Student: How can an antibody grip a site where acidic side chains lie beside hydrophobic ones and an exposed stretch of backbone? The target is the PqqA binding protein from Gammaproteobacteria.

Target sequence: MIENHHIINIAPLHRFQWEEAQQCFVILYPEGMVQLNPTAGEILRRCDGQRCVTDIVRDLQNTFPEGGNAIAADVSDFLEAAQEHGWISIK

Starting antibody Fv: VH: EVQLVQSGAEVKKPGSSVKVSCKASGGTFSRLSINWVRQAPGQGLEWMGGIDLKFGIINYAQKFQGRVTITADESTSTAYMELSSLRSEDTAVYFCARPLKSFLAGFDIWGQGTMVTVSS VL: QSVLTQPPSASGTPGLRVTISCSGSSSNIGRSDVNWYQHLPGTAPKLLIHSNNKRASGVPDRFSGSKSGTSASLAISGLQSEDEADYYCAAYDYRLSGVVFGGGTKLTVL

Predicted starting complex, target first:
């Protein structure tokens, strides 16, 4: 279970980037590529091994003030999905 | 409580494409991950790919990369799987399925299956 | 070949116990939960076991699952004639970033 104090990083052997050919954010792994929507991409770009979940939420709220309180729920939901898929590591 | 209803059987020629629909009812579509699994005659079950609608997560099995396109329309609670450049070995029953959890857990709800026959 | 290995067939005597094995690797069964499906030709597959050993809704308690290391097992006790079906194991594979199935086991009840 991911908690607010957990520090989030991209998992080993995975890379997050913008993909010009697909015009979307992607996760690259040795055997292929996973496409993501803008919401997922903006969360993942803040998973830098230095920000905890609270920091990620705060940064997103400052960047997207229209999101308000919904941002925290979206971050929580997405990070659980990302952990289940093995894209992130948690400290 | 969620029910998945698929489009009807199709007969296609080699080299063409097929698009199978999967409509969800009886629950919320926004929390669904729809996966596609096929079974060719005399063969086992084969996962083709899936889509998570909330975060736009799309995974394709490597075997189908470049030939399969999985999409969804939230307004109609419908997912689609399109397979292009059809060959005779693509003759199969195609199922859509929903995982028990919101992700890649066991598939507890299945559509009824769509027979796709590829022949000249 | 299937990523997960199952025996292609199995047989059992009514009233007795049968097991079906499923062998994988550290990238799938070693890291993720195993699910089991019962499949009767002409129908959709039915989820029997999820989360390694949890029975799906409506599944009789004579069906059980287990996992050890990179292998899993489905057990059916009190075998009945209606248990004659194809059985598949499945798991998420972190190397392939997708779901993998076993090749299936055709169970015959003699």

Tutor: It has to cover the nonpolar surface while finding partners for any polar groups it takes out of water. Here, target Asp74, Asp77 and Glu84 share a helical face with Phe78, Ala81 and His85, near Trp87 and a strand leading into Asn37. HC and LC mark the antibody's heavy and light chains, each numbered sequentially. All structures and binding effects here come from computation, not measurement.

Student: Briefly, what does LC Ser97 to Gly do to binding?

Tutor: It improves predicted binding, and this variant becomes the running best. In CDR-L3, serine rests against target Tyr29, whereas glycine only grazes it, and LC Arg95 gains a backbone-to-backbone hydrogen bond with target Glu31. Removing the side chain may let the loop settle into that pairing.

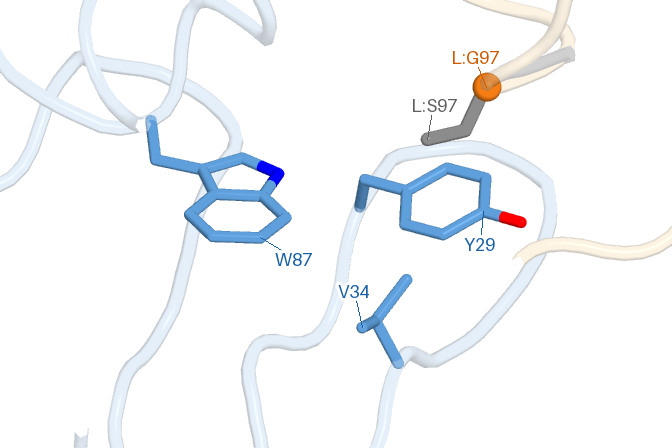
LC Ser97 to Gly, with the old side chain gray, the new residue orange, and target Tyr29, Val34 and Trp87 blue. Throughout, dashed lines are the polar contacts of just the one model drawn; only those that persist from model to model count as bonds in the text.

Student: Predict the consequence of HC Gly56 to Asn for target engagement.

Tutor: Probably much weaker engagement. This CDR-H2 glycine lightly touches target Gln35, Leu36 and Asn37, and with asparagine the antibody cannot be placed reliably. A side chain might disturb the loop's shape or its surroundings, but there are no new contacts to check that against.

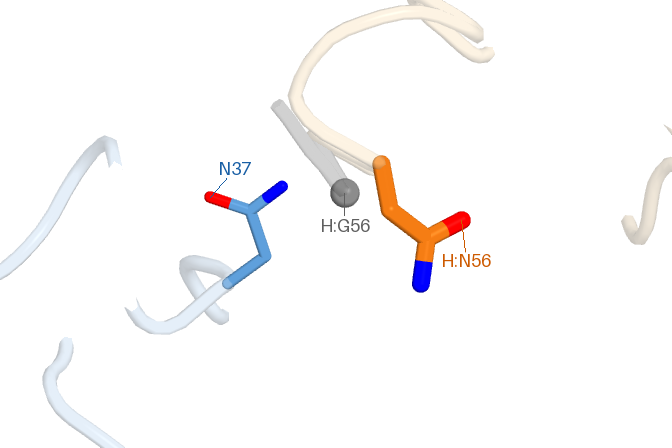
HC Gly56 to Asn, beside target Asn37.

Student: Evaluate HC Ile58 to Thr: better binder, worse binder, or equivalent?

Tutor: A worse binder, by prediction. Isoleucine brushes target Val34 and Gln35, while threonine brushes only Val34. So small a change explains little, though the larger, nonpolar side chain may help support CDR-H2.

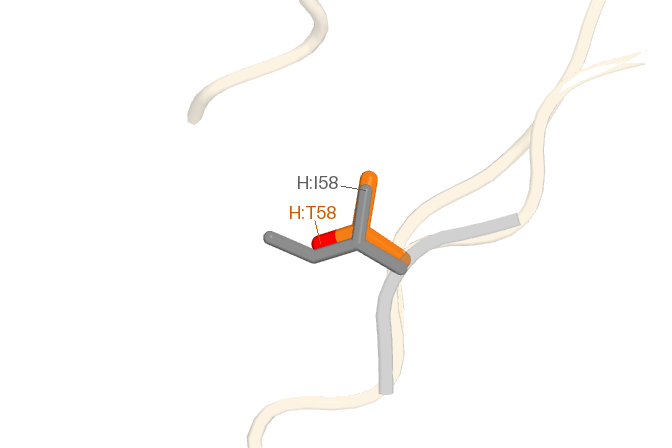
HC Ile58 to Thr, with no target residue near enough to be drawn.

Student: Is the HC Phe55 to Thr variant predicted to be the better binder here?

Tutor: No, it is predicted worse. The ring lies against target Thr39, Ala40, Asp77 and Phe78, and its backbone pairs with Asn37. Threonine meets only Ala81. HC Gly56 and Ile58 gain backbone bonds to the target, but HC Lys54 loses its hydrogen bond to Asn37 and its salt bridge with Asp74. The new bonds apparently cannot make up for those losses.

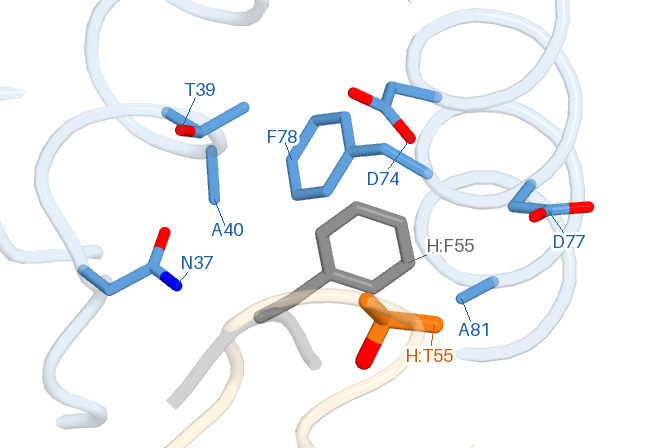
HC Phe55 to Thr, among target Asn37, Thr39, Ala40, Asp77, Phe78 and Ala81.

Student: In brief, how does HC Gly56 to Pro together with LC Tyr92 to Lys affect binding?

Tutor: It severely impairs predicted binding. In the running best, the glycine skims the target strand and the tyrosine leans on target His85. The variant has no dependable bound arrangement. Proline restricts the backbone and lysine replaces an aromatic surface with a charge, so either could be responsible.

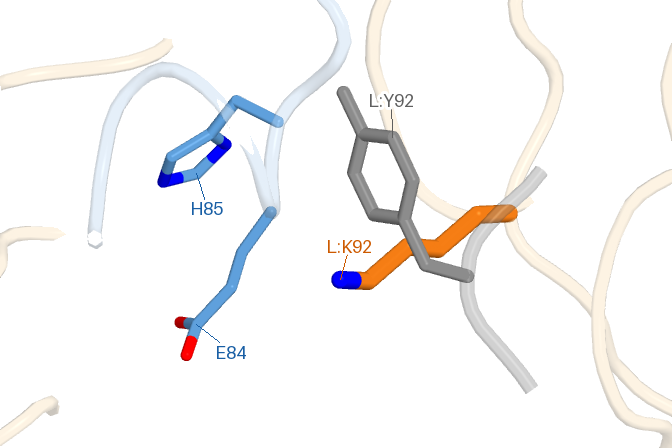
LC Tyr92 to Lys, near target Glu84 and His85.

Student: What consequence do you predict for engagement from LC Arg95 to Val?

Tutor: Probably no change, so arginine stays. Both residues contact target Pro30 and pair with the backbone of Glu31. Valine adds some packing on Glu31, and HC Phe103 gains a backbone hydrogen bond to target Glu84, without clear benefit. The position seems to work here mainly through its backbone.

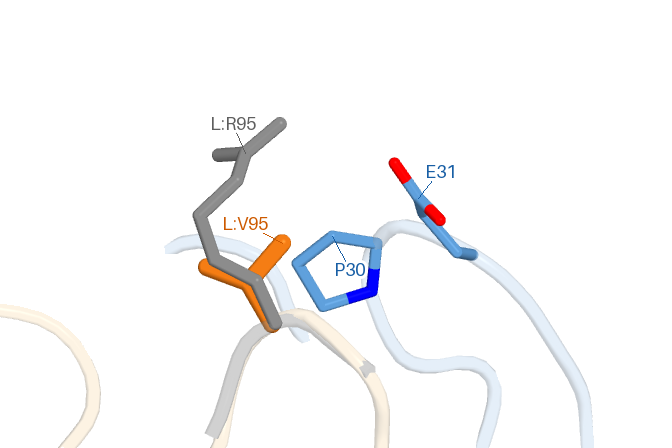
LC Arg95 to Val, beside target Pro30 and Glu31.

Student: Evaluate HC Lys54 to His with HC Gly56 to Ala: better, worse, or equivalent?

Tutor: A far worse binder is expected. Lysine forms salt bridges with target Asp74 and Asp77, and its backbone bonds to Asn37, which the glycine also grazes. No trustworthy complex emerges for the variant. Shorter, mostly neutral histidine probably suits those acids poorly, but its effect cannot be separated from alanine's.

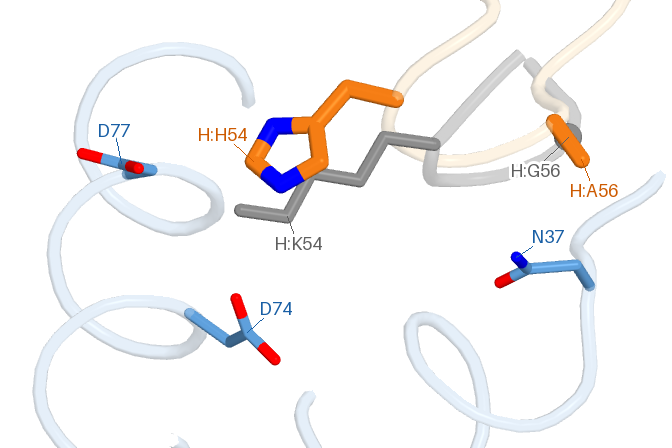
HC Lys54 to His and HC Gly56 to Ala, with target Asn37, Asp74 and Asp77.

Student: Is HC Ser102 to Arg predicted to give the better binder?

Tutor: Yes, it is predicted better, and it joins LC Gly97 in the running best. This CDR-H3 serine hydrogen-bonds to target Glu84, while arginine reaches Asp77, lying against it and bonding to its backbone. A long, positive side chain plausibly suits this acidic helix. HC Ile58 also gains a backbone pairing with target Gln35, and LC Tyr94 bonds to the backbone of Glu84, although LC Arg95 loses its pairing with Glu31.

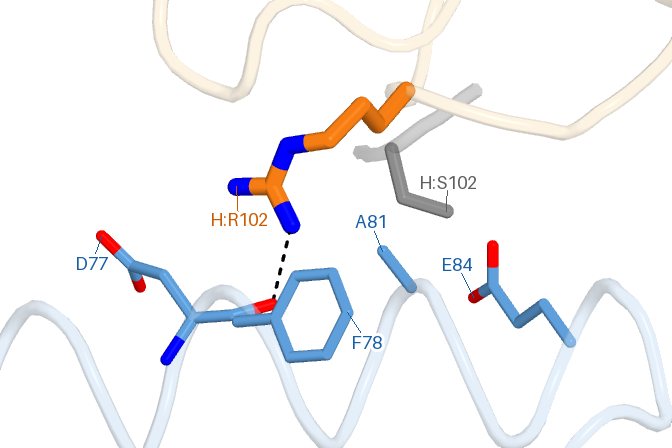
HC Ser102 to Arg, with target Asp77, Phe78, Ala81 and Glu84.

Student: Briefly, HC Ile57 to Ala and binding?

Tutor: It impairs modelled binding. Isoleucine sits against target Trp87, whereas alanine makes only glancing contact with that ring and with Val34, Gln35 and Leu36. HC Phe55 also loses its packing against target Thr39. A methyl group seems too small for this hydrophobic patch.

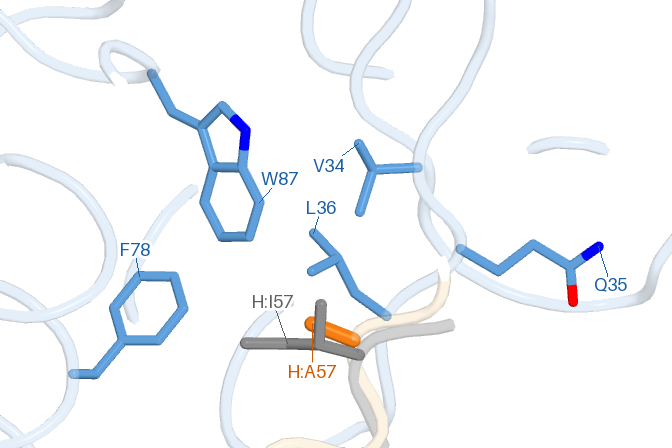
HC Ile57 to Ala, among target Val34, Gln35, Leu36, Phe78 and Trp87.

Student: Predict what HC Gly56 to Glu means for target engagement.

Tutor: Probably far weaker engagement. Like glycine, glutamate only brushes target Gln35 and Asn37, but the backbone pairings on either side disappear: HC Phe55 with Asn37, and HC Ile58 with Gln35. HC Asn59 gains a hydrogen bond to target His85. In this setting, glutamate appears to shift the loop off the strand.

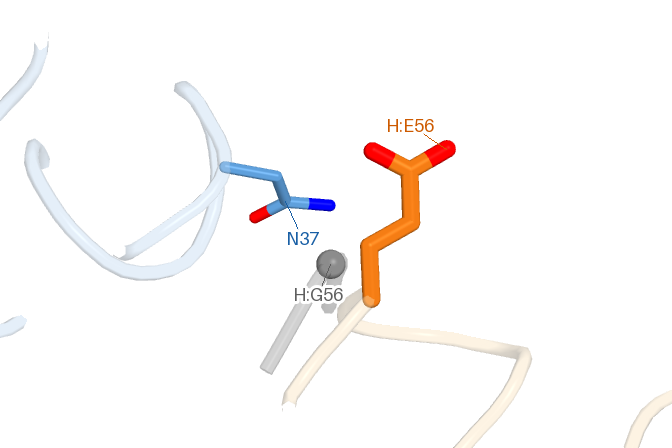
HC Gly56 to Glu, beside target Asn37.

Student: How do you rate HC Arg31 to Lys: better binder, worse binder, or equivalent?

Tutor: Equivalent in the predictions, and the mutation is not kept. The CDR-H1 arginine forms a salt bridge with target Asp77, while lysine finds no lasting contact. That bridge may be dispensable because HC Lys54 and Arg102 already attend to the same residue.

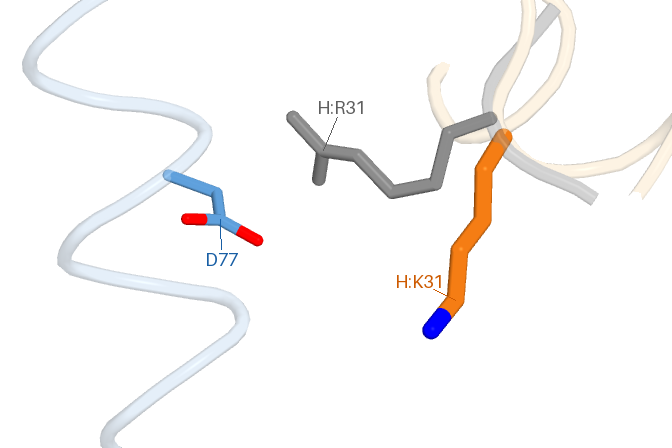
HC Arg31 to Lys, with target Asp77.

Student: Is a variant combining HC Arg31 to Lys and HC Gly56 to Glu predicted to bind better?

Tutor: No, it is predicted worse than the running best. The bridge from HC position 31 to target Asp77 goes, as do the CDR-H2 backbone pairings with Gln35 and Asn37 and the LC Tyr94 bond to Glu84. HC Ile57 picks up target Phe78, HC Asn59 bonds to His85, and LC Arg95 pairs with Glu31 again. The single mutations point to glutamate as the likelier cause of the decline.

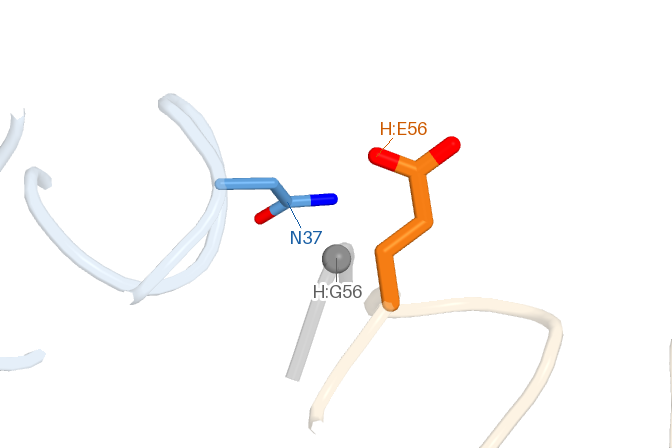
HC Gly56 to Glu, shown with target Asn37.

Student: In short, what happens to binding with HC Gly56 to Ser plus HC Ile57 to Leu?

Tutor: Computed binding is greatly impaired. The original pair touches the target strand and Trp87, but the variant cannot be positioned with confidence. Serine adds a side chain and leucine moves a branch point. Either might upset the fit, and no contacts are available to say which.

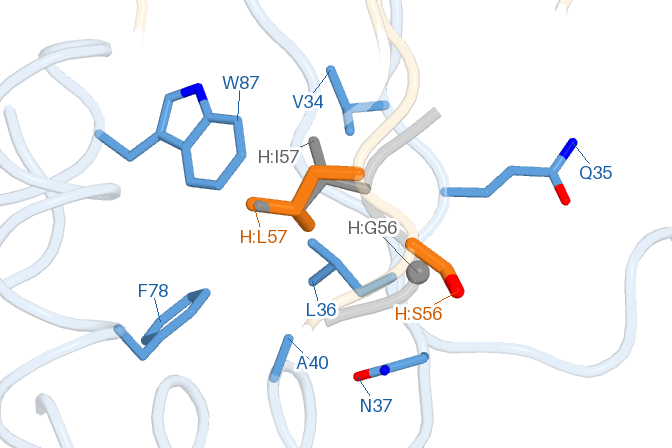
HC Gly56 to Ser and HC Ile57 to Leu, near target Val34, Gln35, Leu36, Asn37, Phe78 and Trp87.

Student: What do you expect for engagement from HC Leu104 to Phe?

Tutor: Probably weaker engagement. In CDR-H3, leucine scarcely reaches target Glu84, while phenylalanine presses against both Glu84 and His85. The added contact does not explain the decline, and it shows that touching more of the target need not help.

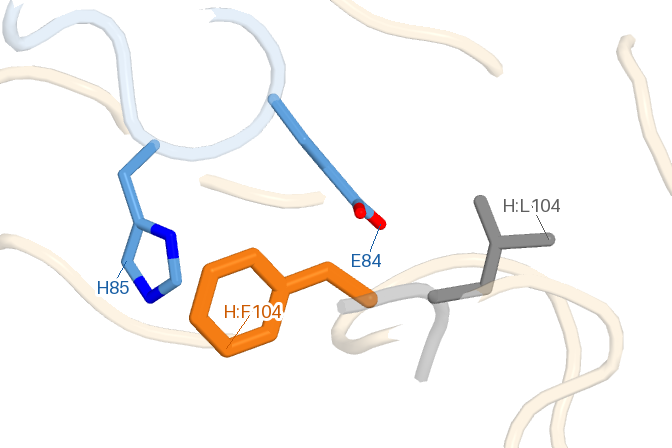
HC Leu104 to Phe, beside target Glu84 and His85.

Student: Evaluate HC Phe55 to Thr now that HC Arg102 is present: better, worse, or equivalent?

Tutor: A far worse predicted binder. Threonine keeps contact with target Asp77 and a hydrogen bond to Asn37, but loses Thr39, Phe78 and the backbone-to-backbone pairing with Asn37. HC Lys54 again loses its bonds to Asn37 and Asp74, and HC Ile58 unpairs from Gln35. New contacts from HC Ile57 to target Phe78 and LC Tyr92 to Tyr29 do not compensate. The ring likely seats the whole loop.

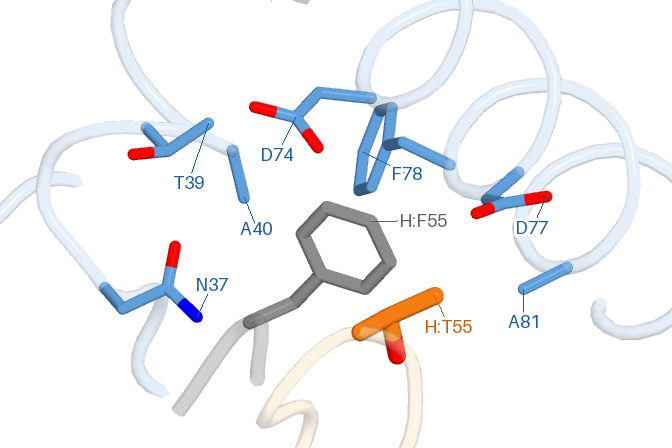
HC Phe55 to Thr, with target Asn37, Thr39, Asp74, Asp77 and Phe78.

Student: Briefly, what does HC Asp52 to Ile with HC Gly56 to Glu do to binding?

Tutor: It greatly improves predicted binding, and both mutations are kept. Aspartate has no stable target contact, whereas isoleucine lightly touches Ala81 and His85. Glutamate grazes target Gln35, Leu36 and Asn37 as glycine does, and this time the flanking backbone pairings survive. HC Ile57 gains packing against target Leu36 and Phe78, and HC Phe55 against Asp74, though HC Lys54 loses its bond to Asn37 and HC Phe103 its packing on His85.

Since glutamate alone fares so badly in the same background, Ile52 makes the difference. Perhaps it removes repulsion between two acids in the loop, or offers a nonpolar surface that seats better. Without a variant carrying Ile52 alone, we cannot tell whether Glu56 helps or is merely tolerated.

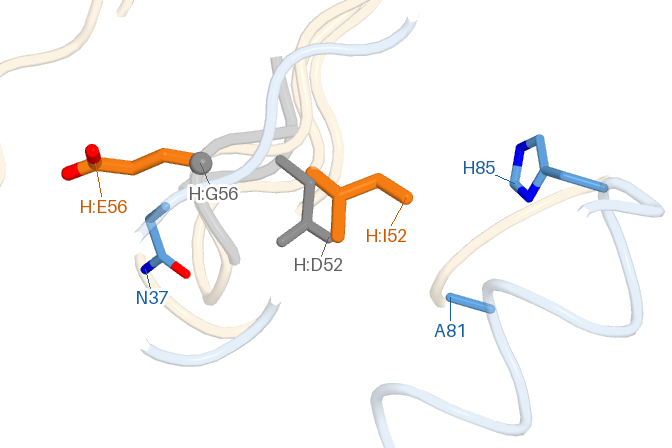
HC Asp52 to Ile and HC Gly56 to Glu, with target Asn37, Ala81 and His85.

Student: Which design is best overall?

Tutor: The one carrying LC Ser97 to Gly, HC Ser102 to Arg, HC Asp52 to Ile and HC Gly56 to Glu. It is predicted to bind far better than the starting design, with a confidently modelled interface.

Its sequence: VH: EVQLVQSGAEVKKPGSSVKVSCKASGGTFSRLSINWVRQAPGQGLEWMGGIILKFEIINYAQKFQGRVTITADESTSTAYMELSSLRSEDTAVYFCARPLKRFLAGFDIWGQGTMVTVSS VL: QSVLTQPPSASGTPGLRVTISCSGSSSNIGRSDVNWYQHLPGTAPKLLIHSNNKRASGVPDRFSGSKSGTSASLAISGLQSEDEADYYCAAYDYRLGGVVFGGGTKLTVL

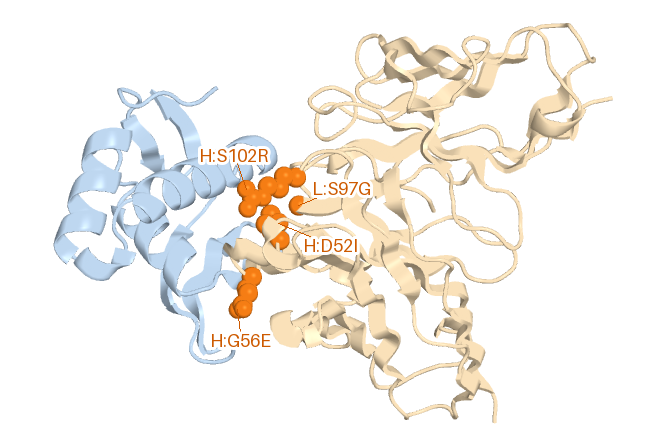
The whole final complex, with the target pale blue, the binder pale orange, and side chains that differ from the start as orange spheres.

Student: So what does this target want from a binder?

Tutor: The predictions favor a CDR-H2 whose backbone pairs with target Gln35 and Asn37. They favor an aromatic ring at HC 55 against target Thr39 and Phe78, a substantial hydrophobic side chain at HC 57 against Leu36, Phe78 and Trp87, and isoleucine over threonine at HC 58. Long, positive side chains at HC 54 and 102 meet the acidic patch of target Asp74 and Asp77. HC Phe103 and Leu104, with LC Tyr92 and Tyr94, cover the area around target Glu84 and His85. Glycine is preferred to serine at LC 97, while HC 31 and LC 95 tolerate the replacements tried.

They argue against shrinking HC 55 or 57, or putting phenylalanine at HC 104. Every variant that replaces HC Gly56 while keeping HC Asp52 loses ground, yet Glu56 with Ile52 gives the best predicted binder, so those two positions are best chosen together.